The target was the Virus ReqiPepy6 Gp37-like protein from Eubacterium, possibly a single domain of it.

Target sequence: MADLTFALYDLNDCEIELGQLKSYELCRDADAPCDSLRITFINNTTIPEAYRAKAFFDGKCVFNGFVDTQRETLHKSHIVCFLYCRSSACLLTDSEAKPFTYTSPSAMALFEINAGDEFKYNLGSIYSDISYQVSKGTSLYGAMNGFVYSATGEKIRVTPDNELVLLHTKNTVNLDRKRLISAKRIINRGDALSQIDYKISNSTDYIYHRVSRLMSDKKITARKIRNISTVPDWQRETALKSVFSSANAEYCGWELAMQGYAEIDLCDEIKADVEGFDIFDRAVASSVAHIFDSSGERTVIKVNYVPDLEEMSYVDE

Starting binder sequence: LNFTKAQKIDHVYALNGVNKPLMDQLQAIEKAVGDPDDPGLKKIEKIFRRMFRAVSKITDAIAQ

All structures and outcomes described here were computed, and none has been checked by experiment.

The first candidate combined p.Lys57Glu and p.Ala63Lys in the binder's second helix and scored far below the starting design. Lys57 had only grazed target Tyr127, whereas Ala63 had rested against Met108 and Glu112 on a target helix. The mutant could not be placed reliably. A long, charged lysine may have fitted poorly where a methyl group had sufficed, but the charge reversal at position 57 could also have been responsible. Neither mutation was kept.

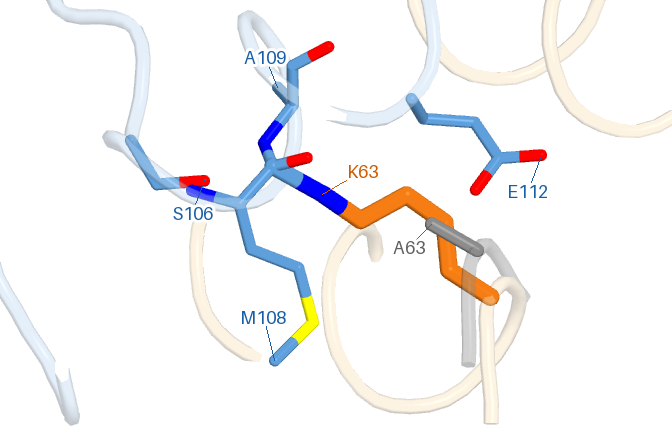
The p.Ala63Lys site beside target Ser106, Met108, Ala109 and Glu112, with the old side chain in gray, the new one in orange and target residues in blue. In every panel, a dashed line is a polar contact in that particular model; the discussion ignores those that don't recur across predictions.

With p.Val12Trp, in the first helix, predicted affinity fell sharply. Valine had packed against Ala109 and Ile113, a small nonpolar patch on the target helix, and with tryptophan no dependable binding arrangement emerged. The indole ring, although hydrophobic, was probably too large for the space between the helices.

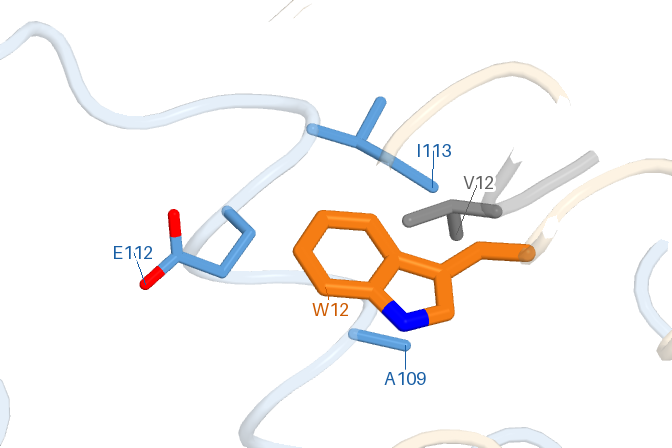
The p.Val12Trp mutation with target Ala109, Glu112 and Ile113.

The mutation p.Lys5Asn, near the start of the same helix, was computed to be strongly unfavorable. Lys5 had formed a salt bridge with target Glu112 and hydrogen bonds to the backbone of Glu112 and Ala115. The variant had no convincing docked position. Asparagine can donate hydrogen bonds, but it is short and neutral, and this site seemed to need lysine's reach, its charge or both.

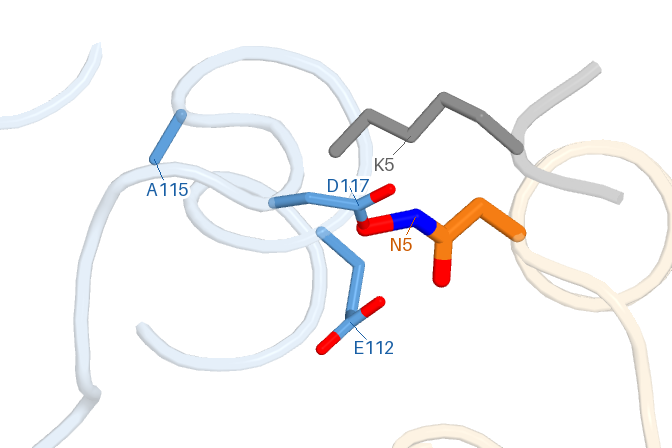
Binder position 5 in p.Lys5Asn, shown with target Glu112, Ala115 and Asp117.

The candidate carrying p.Val12Ile ranked higher than the parent sequence. Isoleucine retained the contacts with target Ala109 and Ile113 and also reached Glu112, while neighboring binder Tyr13 gained a hydrogen bond to target Tyr102. One extra carbon apparently filled the site more completely without the crowding suspected for tryptophan. This candidate became the parent sequence.

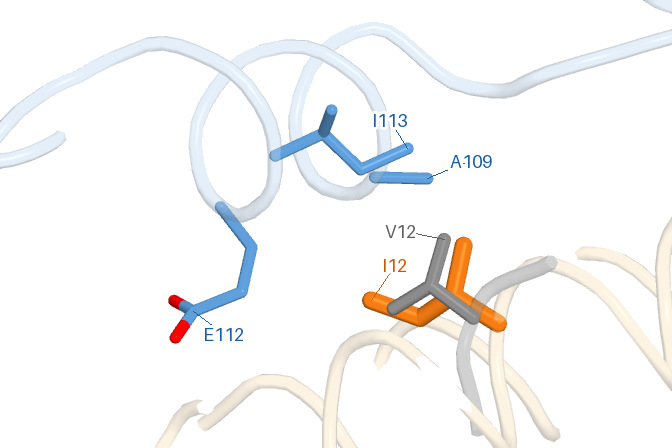
The p.Val12Ile mutation facing target Ala109, Glu112 and Ile113.

When p.Tyr13Phe and p.Lys42Glu were introduced together, the modelled interface deteriorated greatly. Tyr13, in the first helix, had packed against target Lys98, Phe100, Tyr102 and Ile113. Phenylalanine stayed in the aromatic and aliphatic cluster but lost the Lys98 contact and, having no hydroxyl, the hydrogen bond to Tyr102. In the second helix, Lys42 had brushed target Asp233, and its acidic replacement made no lasting contact. This candidate alone could not apportion the loss, and both mutations were dropped.

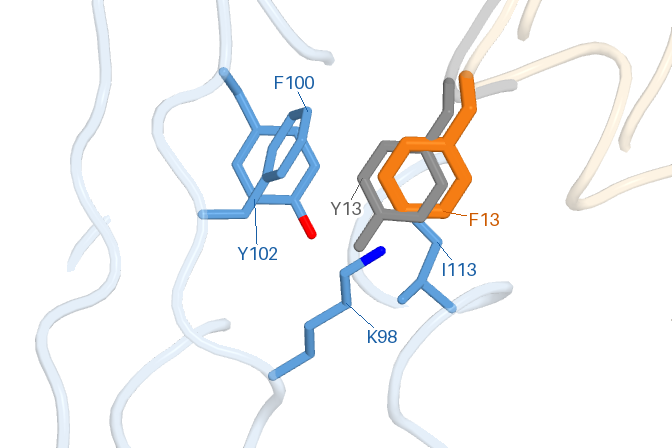
The p.Tyr13Phe site in the double mutant, with target Lys98, Phe100, Tyr102 and Ile113.

On its own, p.Tyr13Phe scored below the parent sequence. The ring again lay against target Phe100, Tyr102 and Ile113, without the Lys98 contact or the hydrogen bond, which suggested that the hydroxyl contributed beyond aromatic packing. The decline was smaller than in the double mutant, so p.Lys42Glu had probably added a penalty, perhaps by bringing a negative charge near target Asp233. Tyrosine was retained.

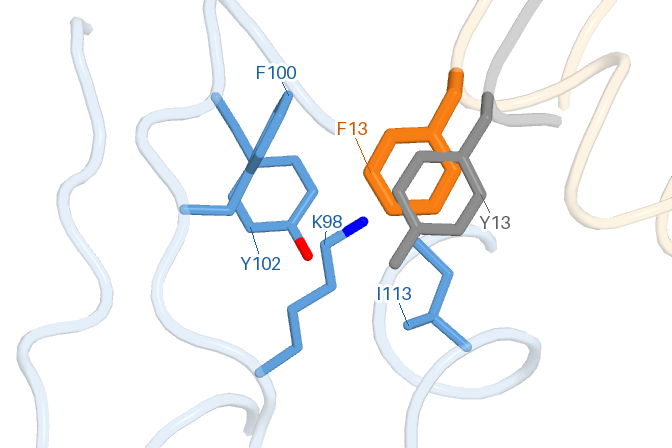
The single mutation p.Tyr13Phe among target Lys98, Phe100, Tyr102 and Ile113.

Late in the second helix, p.Asp60Tyr caused a steep fall in predicted affinity. Aspartate had hydrogen-bonded to target Ser106 and Tyr127 while packing against Met108. Tyrosine spread over Met108, Tyr121, Ser125 and Tyr127, but of those polar links only one to Ser106 remained, now involving the backbone. Elsewhere, binder Tyr13 lost its hold on target Tyr102, and binder Ser56 lost its hydrogen bond to the backbone of target Ser104. The wider contact area evidently did not compensate for the disturbed polar network.

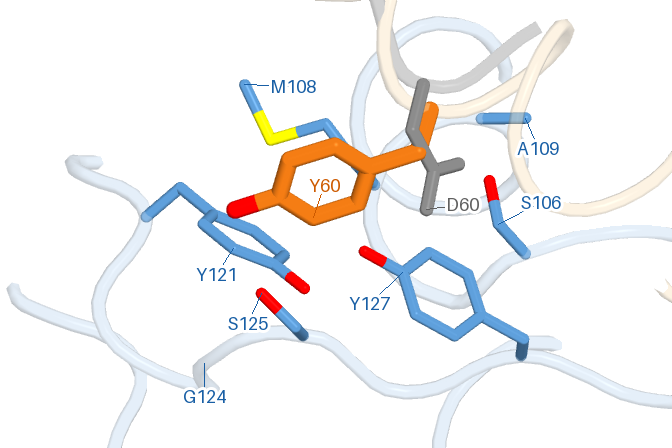
The p.Asp60Tyr mutation with target Ser106, Met108, Tyr121, Ser125, Tyr127 and their neighbors.

A candidate with p.Asn16Thr, in the first helix, ranked much lower than the parent sequence. Asn16 had packed against Tyr102 and hydrogen-bonded to the backbone of Thr103, both on a target strand. With threonine, the binder's placement became uncertain. An amide is well suited to pairing with exposed backbone, and the shorter, branched threonine presumably could not reproduce that geometry.

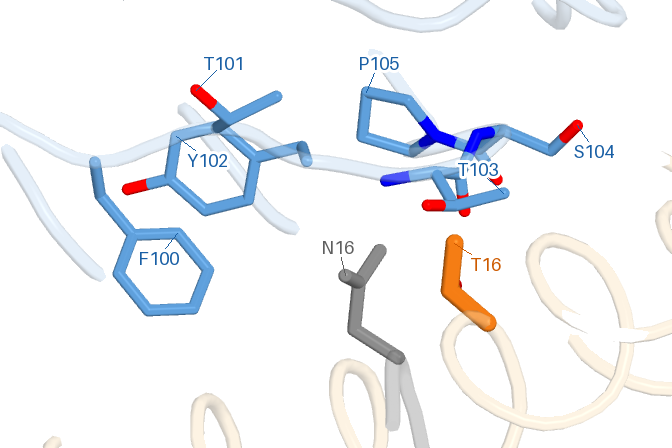
The p.Asn16Thr variant superimposed on the parent's pose, beside target residues Phe100 through Pro105.

The pair p.Asn19Asp and p.Asp60Glu was computed to be unfavorable. Asn19, in the first helix, had hydrogen-bonded to the backbone of target Thr103 and Ser104. Aspartate, which lacks the amide's donor group, merely packed against Thr103. Glu60 still bonded to target Ser106 and Tyr127 and added a bond to Ser125, but the binder shifted. Its Asn16 gained backbone hydrogen bonds and its Pro36 met target Ile200, while its Lys5 and Ile12 lost interactions with target Glu112. Either the lost donor or the longer acid could have driven this exchange, and neither was carried forward.

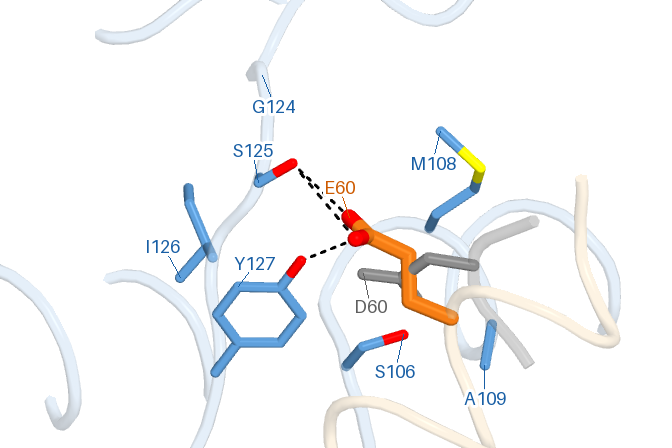
The p.Asp60Glu site with target Ser106, Met108, Ala109 and Gly124 through Tyr127.

After p.Lys8His, the modelled interface deteriorated severely. Lys8, in the first helix, had lain against target Glu112, and the histidine variant yielded no trustworthy complex. A flexible, positive side chain probably suited that acidic neighbor better than a shorter, mostly neutral ring, even without a defined salt bridge.

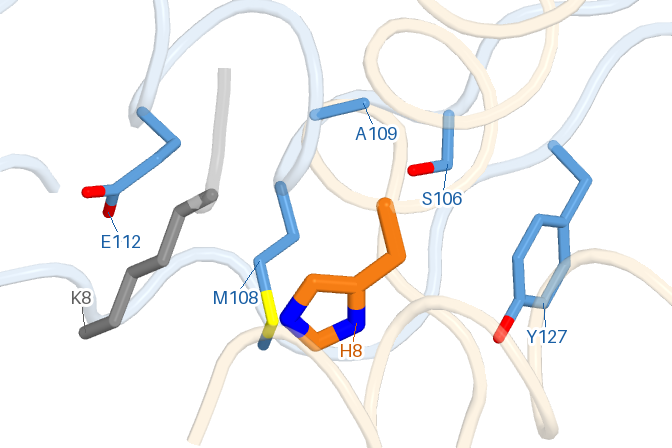
The p.Lys8His variant overlaid on the parent's pose, with target Ser106, Met108, Ala109, Glu112 and Tyr127.

One position earlier, p.Gln7Glu raised the predicted affinity. Neither glutamine nor glutamate made persistent contact with the target, and the only change at the interface was that binder Arg49 stopped packing against target Asp129. The contacts therefore did not explain the gain, although glutamate near a helix's amino terminus can stabilize the helix. The mutation joined Ile12 in the parent sequence.

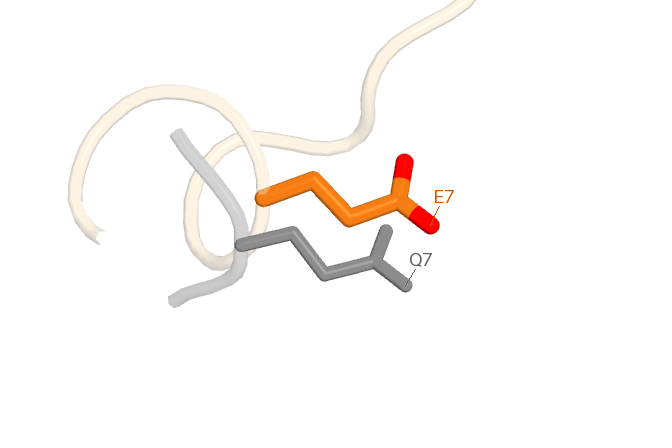
The p.Gln7Glu mutation, with no target residue near enough to be drawn.

The loop mutation p.Pro36His scored far below this parent sequence. Pro36 had no stable contact with the target, yet the variant could not be docked with confidence. Lost contacts offered no explanation. Proline restricts the backbone and may have helped the loop hold the two helices in register.

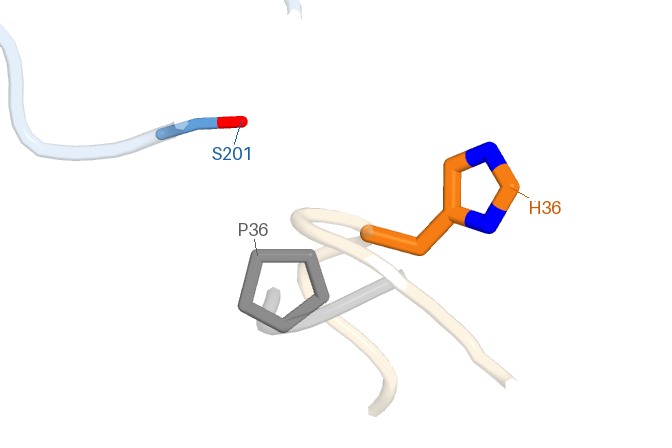
The p.Pro36His variant placed on the parent's pose, near target Ser201.

With p.Met51Lys and p.Ser56Asn, both in the second helix, the modelled interface improved. Position 51 stayed clear of the target with either side chain. Ser56 packed against target Tyr127, but in the parent sequence it no longer made the starting design's hydrogen bond to the backbone of target Ser104. Asparagine restored that bond and kept the packing, while binder Arg49 lost a contact with target Trp234. The longer amide was a plausible source of the gain, though a benefit from the more polar residue at position 51 could not be excluded. Both mutations entered the parent sequence.

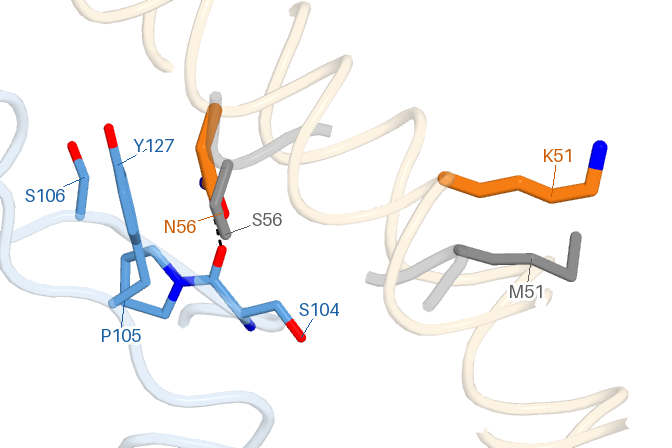
The p.Ser56Asn and p.Met51Lys mutations, with target Ser104, Pro105, Ser106 and Tyr127.

The candidate bearing p.Asn56Met ranked far lower than its parent. Methionine packed against target Ser106 and Tyr127 but gave up the hydrogen bond to Ser104. Binder Asn19 also lost its bond to Ser104, Asp60 its bond to target Tyr127, and Lys5 a salt bridge with target Asp117. New contacts from binder Met23 to target Ile130 and from binder Arg53 to target Tyr127 did not offset these losses. The site appeared to favor a compact polar group, and asparagine stayed.

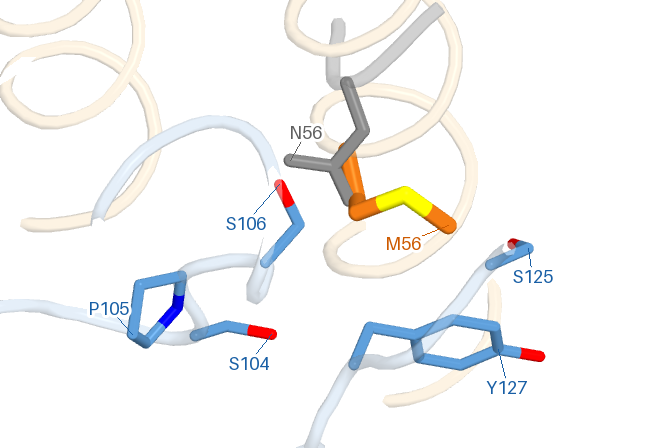
The p.Asn56Met mutation beside target Ser104, Pro105, Ser106, Ser125 and Tyr127.

The best design thus carried p.Gln7Glu, p.Val12Ile, p.Met51Lys and p.Ser56Asn. It scored far above the starting design, and its interface was predicted with confidence.

Final binder sequence: LNFTKAEKIDHIYALNGVNKPLMDQLQAIEKAVGDPDDPGLKKIEKIFRRKFRAVNKITDAIAQ

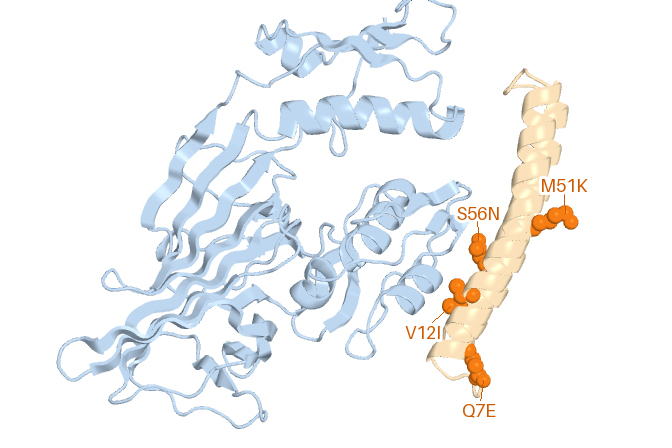
The final complex, with the target in pale blue, the binder in pale orange and side chains that differ from the start as orange spheres.

Overall, the predictions favored a binder that combined snug nonpolar packing with well-placed polar groups. On the first helix, they favored lysines at positions 5 and 8 beside target Glu112, with Lys5 also reaching Asp117. Binder Ile9 and the medium-sized Ile12 covered the target surface around Ile113, and Tyr13 supplied both a ring and a hydroxyl next to target Phe100 and Tyr102. The target backbone at Thr103 and Ser104 was best served by the amides of binder Asn16, Asn19 and Asn56. On the second helix, a short acid at position 60 linked target Ser106 and Tyr127. Arg53 paired with target Asp129, and Phe52, Ala63 and Gln64 added packing, although none of these was tested alone. The predictions argued against large side chains at binder positions 12, 56 and 60, against giving up the positive charges near target Glu112 or the Tyr13 hydroxyl, and against replacing the loop proline. Extra contacts did not help when they came at the cost of the existing hydrogen bonds.